Substitutions in a minibinder against a clostridial flavodoxin-like protein

The target was a flavodoxin-like domain-containing protein from Clostridia, or possibly one domain of it. Its binding site combined hydrophobic helical surfaces with polar loops and lysine side chains. The starting binder had 63 residues and met this site with two helices. All structures and effects on binding were computed, and none was measured experimentally.

Target sequence: MKILVAYSSKTGNTKKLAGGIYSIIKKDMTEHEVKFANMKNVKNTAEYDVILAGYWVDKGSPNKEATKFLSTITGKRIGIFATLGAYPDSKHGADSLVRGEDLVKDNNEIIGKFICQGAVNPKFLELFRSITETPDASEKGVKAILKGKLADTEFVKNHAMTPERIKMYQIAETHPNNLDIKFAANLFKERI

Starting binder sequence: SKEIERQIKNLDNQIIAHFENFIAFYEKNKGIKSKEEIEAKFHQLQVEVGDLLDQIEELQKQQ

This is the structural model for those sequences.
Amino acid sequence: MKILVAYSSKTGNTKKLAGGIYSIIKKDMTEHEVKFANMKNVKNTAEYDVILAGYWVDKGSPNKEATKFLSTITGKRIGIFATLGAYPDSKHGADSLVRGEDLVKDNNEIIGKFICQGAVNPKFLELFRSITETPDASEKGVKAILKGKLADTEFVKNHAMTPERIKMYQIAETHPNNLDIKFAANLFKERI
Amino acid sequence: SKEIERQIKNLDNQIIAHFENFIAFYEKNKGIKSKEEIEAKFHQLQVEVGDLLDQIEELQKQQ
Repeated sequence: MKILVAYSSKTGNTKKLAGGIYSIIKKDMTEHEVKFANMKNVKNTAEYDVILAGYWVDKGSPNKEATKFLSTITGKRIGIFATLGAYPDSKHGADSLVRGEDLVKDNNEIIGKFICQGAVNPKFLELFRSITETPDASEKGVKAILKGKLADTEFVKNHAMTPERIKMYQIAETHPNNLDIKFAANLFKERI
Repeated sequence: SKEIERQIKNLDNQIIAHFENFIAFYEKNKGIKSKEEIEAKFHQLQVEVGDLLDQIEELQKQQ
């Protein structure tokens, strides 16, 4: 089969995820011809049997370039994948997958969906972890204020930074990471 | 500079406000909204505060 891994990326995150998926599929599925391209450089999709299309989430939707690209595809087996951008609307990630699916589902076969959740900024993780620590009399500024306001709240107690929770956040700290790439690639390989 | 110090103070106040707003949301909605909805709101806090912390670090490099 001919497989296209196509991406639209603003900050490089979607390109990184798409590139990782491409590399794994190309390496593991040598019986297939696999191409990797920026969506803006894809002139037509007629030659491909399978398209894996990646976009970044723009206010709960696929970004504009990806919306245009997905709207032109018909008669294909399509996997969609998305990255959450730097915008604070990560809660719209699930909506973006539904909206991406809606662009293609009537005229294509959807073979899989994947989204990377936003990474926790390490500065945020360190600040939040410090809120749960024993107060230090020398602490000043924002950290001291937040400890005074938040340390005894039910939320902080229920979200205490256990070693397991710290590990979970550190794994999600950068996106896309190797675990995201492996998971997405394996998901699509099993469905191609 | 004094302008840089003023900008950092404003960003600190925004961080405090974001945390206060999130805790008020959590207290109002715990036991009402789903765990997933609350985690989504917490993720939004992580992104917004993280961006402010990045801006503070960048301003500190100018001093």

Every substitution was in the binder, and each candidate was built from and compared with the baseline, the best design up to that point.

Candidate 1 combined p.Phe22Leu in the first helix with p.Asp54Glu in the second. Phe22 had rested against target Phe155, while Asp54 had hydrogen-bonded to target Asn121 and formed a salt bridge with target Lys123. Predicted binding was essentially unchanged, and the baseline stayed. Leucine kept the hydrophobic contact, and glutamate kept the hydrogen bond and lay against the lysine without the bridge.

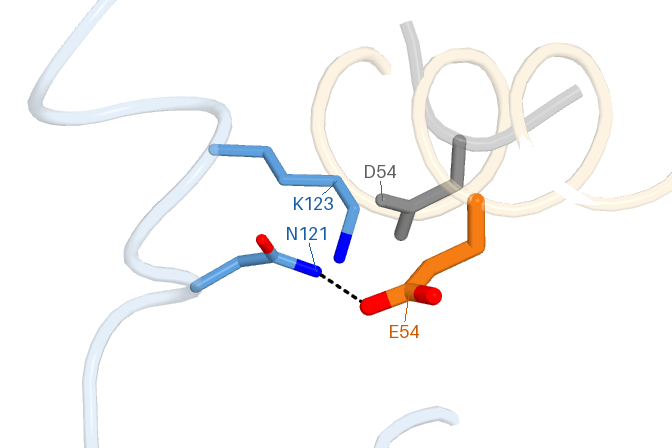
The p.Asp54Glu substitution beside target Asn121 and Lys123, with the old side chain gray, the new one orange and target residues blue. Throughout, dashed lines are the polar contacts of just the one model drawn; some don't hold up in repeat predictions, and the text doesn't count them.

Candidate 2 carried p.Phe19Tyr and p.Asp54Tyr. Phe19, in the first helix, had occupied a hydrophobic patch of target Phe124, Leu127, Ile131, Leu146 and Leu150, and Asp54 had engaged target Asn121 and Lys123. This design was predicted to bind far more weakly and was dropped. It could not be placed reliably on the target. A hydroxyl in a nonpolar patch or the lost charge could have been responsible.

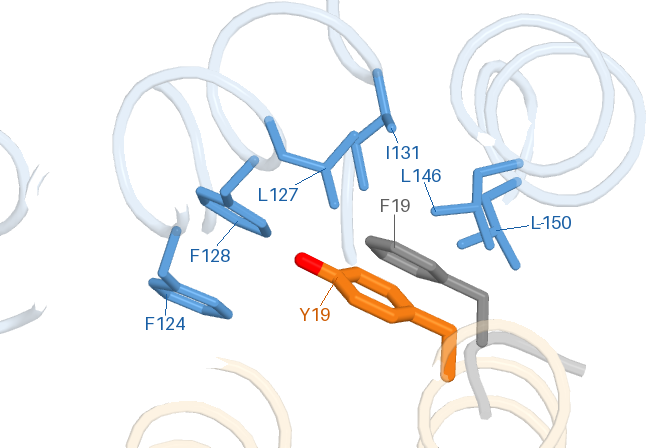
The p.Phe19Tyr substitution among target Phe124, Leu127, Phe128, Ile131, Leu146 and Leu150.

Candidate 3 paired p.Ile16Phe with p.Phe19Met. Ile16 had touched target Ile145, Leu146 and Lys149, one turn from where Phe19 met the hydrophobic patch. Predicted binding fell sharply, so the baseline stood. The binding geometry was again uncertain. Both replacements were nonpolar, suggesting that shape mattered as well as hydrophobicity.

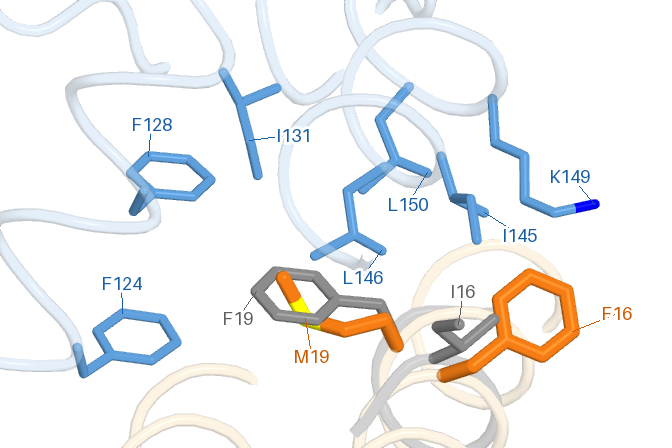
The p.Ile16Phe and p.Phe19Met substitutions overlaid on the earlier pose, near target Phe124, Ile131, Ile145 and Leu146.

Candidate 4 introduced p.Tyr26Met, p.Lys35Glu and p.His43Gln. Tyr26, late in the first helix, had contacted target Glu154 and Phe155 and hydrogen-bonded to target Asn158. Lys35 and His43, in the second helix, had no consistent partners. Predicted binding improved, and this became the baseline. Met26 met target Val156, Glu35 formed a salt bridge with target Arg165, and Gln43 reached target Gly85. Placing an acid near arginine plausibly helped, although no substitution was isolated.

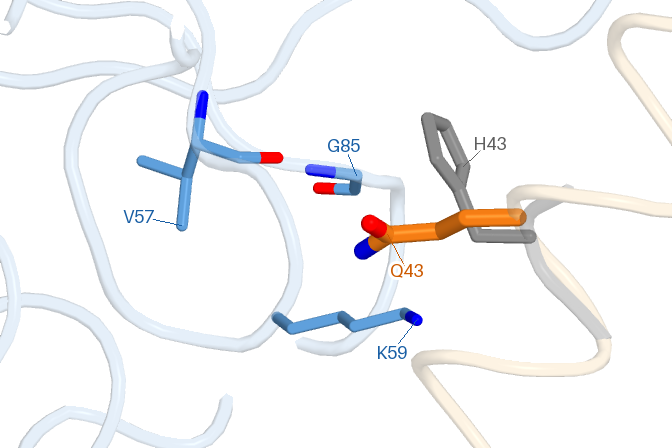
The p.His43Gln substitution near target Val57, Lys59 and Gly85, with the old binder overlaid on the new pose.

Candidate 5 contained p.Ile23Met and p.Glu57His. Ile23, in the first helix, had touched target Leu150, and Glu57, late in the second, had formed a salt bridge with target Lys123. The design was predicted to bind more tightly, and both substitutions were kept. Met23 extended across target Lys149, Leu150 and Val156, while His57 lay against the lysine without a bridge. Wider coverage by the flexible methionine may have contributed, as may a new salt bridge between binder Asp51 and target Lys10.

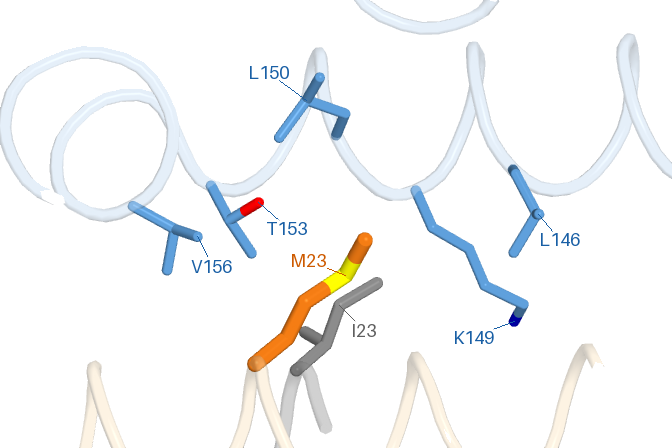
The p.Ile23Met substitution near target Leu146, Lys149, Leu150, Thr153 and Val156.

Candidate 6 made only p.His18Asn, at a first-helix position with no persistent target contact. Predicted binding improved, and the substitution was carried forward. Asn18 likewise had no partner. Binder Gln43 exchanged a hydrogen bond to target Tyr169 for bonds to the backbone of target Val57 and Lys59, but the contacts did not explain how position 18 produced the gain.

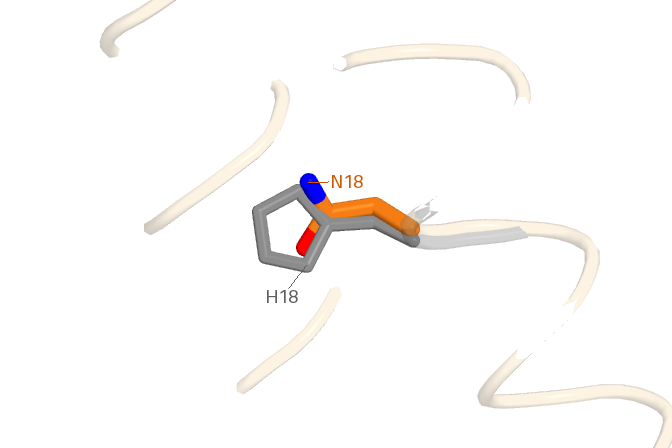
The p.His18Asn substitution, with no target residue close enough to be drawn.

Candidate 7 combined p.Glu27Gln in the first helix with p.Gln44Gly in the second. Glu27 had touched target Val156, and Gln44 had touched target Lys59. Tighter binding was predicted, making this the new baseline. Both new residues only grazed the target. Binder Glu39 gained contact with target Tyr169, and binder Leu53 with target Leu127, so the benefit may have been indirect.

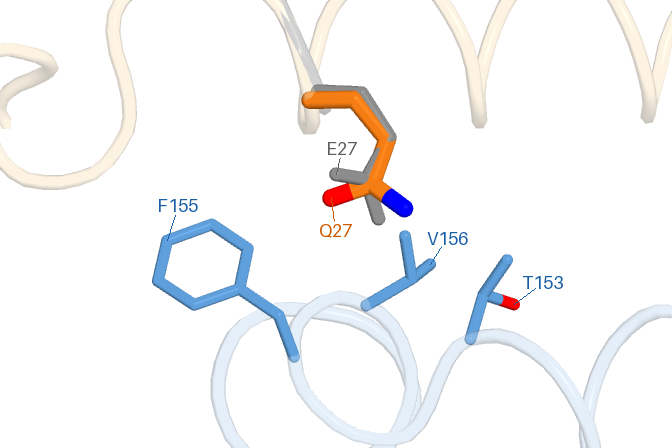
The p.Glu27Gln substitution near target Thr153, Phe155 and Val156.

Candidate 8 applied p.Asp54Glu alone, where aspartate still engaged target Asn121 and Lys123. Predicted binding stayed about level, and aspartate was retained. Glutamate preserved both the hydrogen bond and the salt bridge, although binder Gly50 lost its backbone hydrogen bond to target Asn121. Either acid appeared to suit this position.

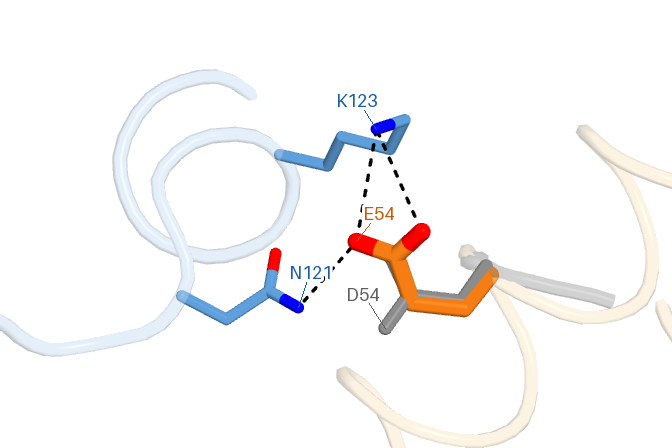
The p.Asp54Glu substitution beside target Asn121 and Lys123.

Candidate 9 altered the second helix with p.Glu35Trp, p.Gln43Asn and p.Leu53Phe. Glu35 had paired with target Arg165, Gln43 had bonded to the backbone of target Val57 and Lys59, and Leu53 had touched target Lys123, Phe124 and Leu127. Predicted binding was greatly reduced, and none was kept. Phe53 retained the same partners, but Trp35 lay against target His159, Ala160 and Arg165 without a salt bridge, and the shorter Asn43 lost the backbone bonds. These polar losses offered a plausible explanation.

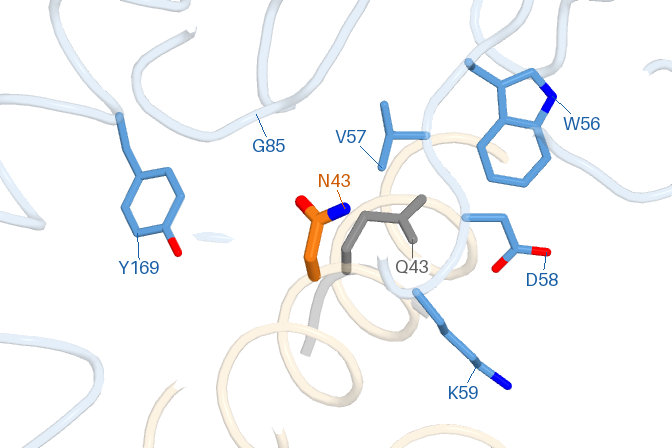
The p.Gln43Asn substitution near target Val57, Asp58, Lys59, Gly85 and Tyr169.

Candidate 10 carried p.Phe22Tyr and p.Ala40Ser. In this baseline, Phe22 contacted target Val156, Ala160 and Met161, while Ala40, in the second helix, touched target Lys59. The design was predicted to bind more weakly and was set aside. Ser40 gained a hydrogen bond to the lysine's backbone, but Tyr22 merely brushed target His159, and binder Glu35 lost its salt bridge. The hydroxyl may have suited the ring's nonpolar surroundings poorly.

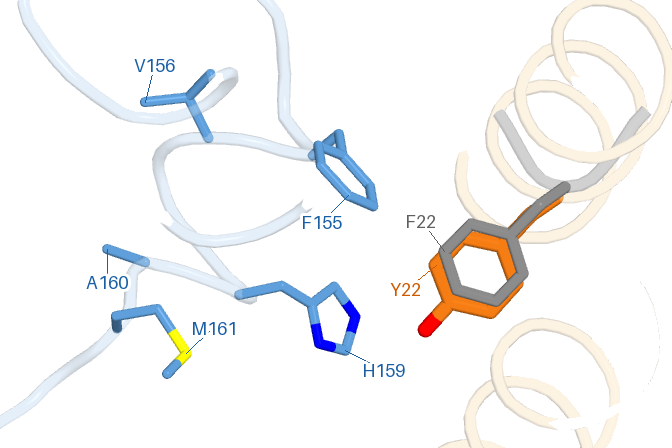
The p.Phe22Tyr substitution near target Phe155, Val156, His159, Ala160 and Met161.

Candidate 11 paired p.Glu35Lys with p.Phe42Met. Glu35 had bridged to target Arg165, and Phe42, in the second helix, had nestled among target Phe124, Phe128, Met161, Arg165 and Tyr169. Much weaker binding was predicted, leaving the baseline in place. Lys35 found no lasting partner, and Met42 reached only target Phe128 and Arg165. The charge reversal and the loss of a broad aromatic surface could each have been costly.

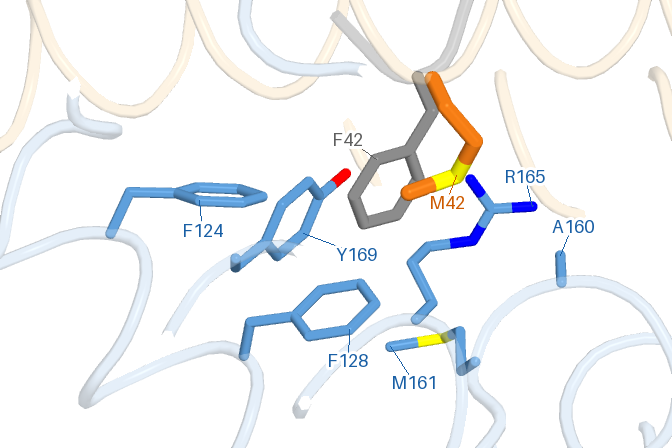
The p.Phe42Met substitution among target Phe124, Phe128, Met161, Arg165 and Tyr169.

Candidate 12 made the single substitution p.Met26His, where methionine had covered target Val156, His159 and Ala160. Predicted binding dropped steeply, so methionine stayed. His26 touched target Glu154 and hydrogen-bonded to target His159, but it lost the valine and alanine contacts, as did binder Phe22. The new bond apparently could not compensate for disrupted hydrophobic packing.

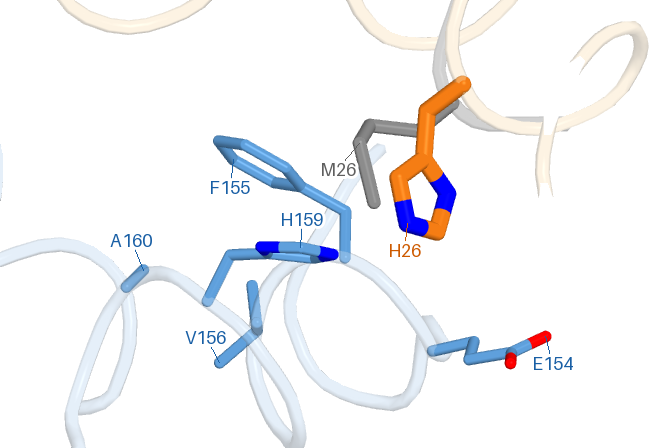
The p.Met26His substitution near target Glu154, Phe155, Val156, His159 and Ala160.

Candidate 13 introduced p.Phe22Ile and p.Gln46Trp. Phe22 had contacted target Val156, Ala160 and Met161, and Gln46, in the second helix, had touched target Val120 and Phe124. This design was predicted to bind much more weakly and was discarded. Trp46 added contact with target Tyr169, but Ile22 lost sustained contact, and binder Met23 and Met26 both left target Val156. The shorter isoleucine may have undermined this cluster, or the bulky tryptophan may have shifted it.

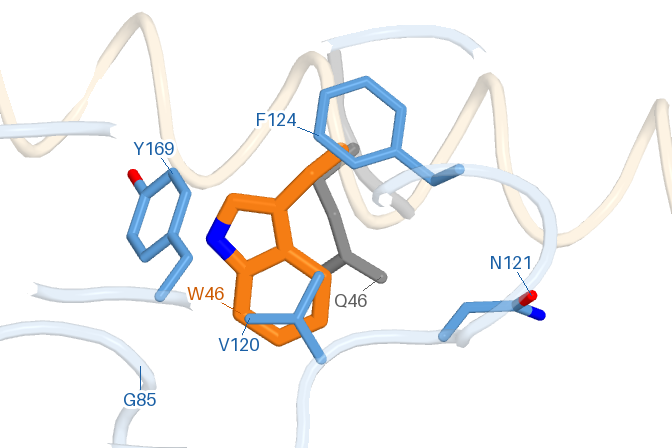
The p.Gln46Trp substitution near target Gly85, Val120, Asn121, Phe124 and Tyr169.

Candidate 14 changed second-helix neighbors with p.Ile38Met and p.Glu39Ile. Ile38 had touched target Ala160. Glu39 had contacted target Ala86 and His92, bridged to target Arg165 and hydrogen-bonded to target Tyr169. The predicted loss of binding was large, and the baseline remained. Met38 only skimmed target Phe155, while Ile39 kept just the histidine contact. Removing the carboxylate probably mattered, because isoleucine could replace neither polar interaction.

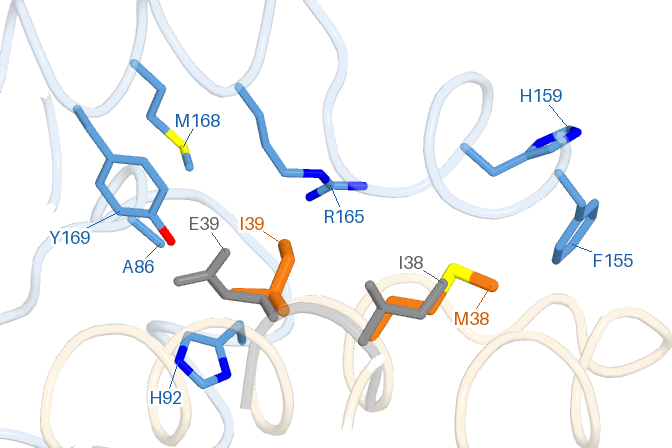
The p.Ile38Met and p.Glu39Ile substitutions near target Ala86, His92, Phe155, Arg165 and Tyr169.

Candidate 15 combined p.Phe22Val, at the contact with target Val156, Ala160 and Met161, and p.His57Asp, beside target Lys123. Predicted binding was reduced, and neither was adopted. Asp57 formed a salt bridge with the lysine, but Val22 made no stable contact, probably because it was too short.

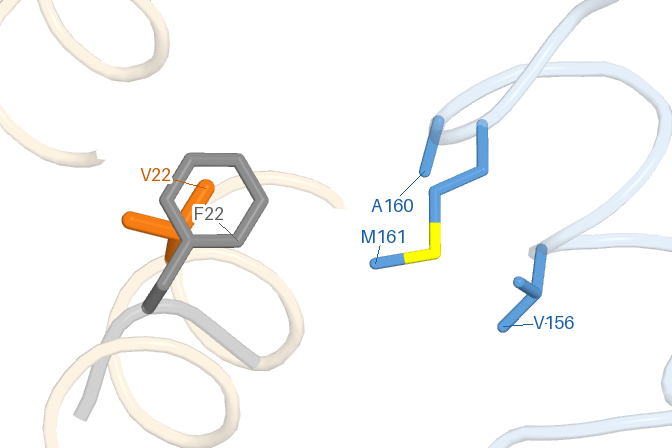
The p.Phe22Val substitution near target Val156, Ala160 and Met161.

The best design overall was candidate 7, which had a confidently modelled interface and was predicted to bind far more tightly than the starting binder. It carried p.His18Asn, p.Ile23Met, p.Tyr26Met, p.Glu27Gln, p.Lys35Glu, p.His43Gln, p.Gln44Gly and p.Glu57His.

Final binder sequence: SKEIERQIKNLDNQIIANFENFMAFMQKNKGIKSEEEIEAKFQGLQVEVGDLLDQIHELQKQQ

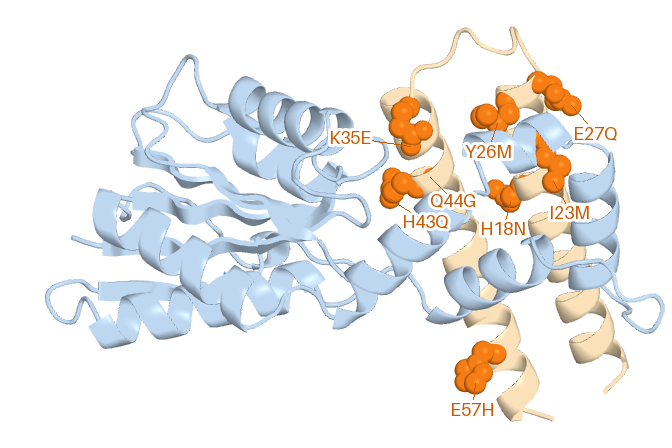
The final complex, with the target pale blue, the binder pale orange and side chains that differ from the start as orange spheres.

Overall, the predictions favored a hydrophobic core of binder Ile16, Phe19, Phe22, Met23, Met26 and Phe42, covering the target surface from Phe124 to Tyr169. Around it, they favored glutamates at binder positions 35 and 39 facing target Arg165, a glutamine at 43 long enough to reach the backbone of target Val57 and Lys59, and either acid at 54 beside target Asn121 and Lys123. A salt bridge from binder position 57 appeared dispensable.

The clearest substitution to avoid was histidine at binder position 26. With less certainty, because the changes came in combination, the predictions also disfavored replacing the phenylalanines at 19 and 42, removing the acids at 35 and 39, and placing tyrosine, isoleucine or valine at 22, although leucine there had been tolerated in the starting design.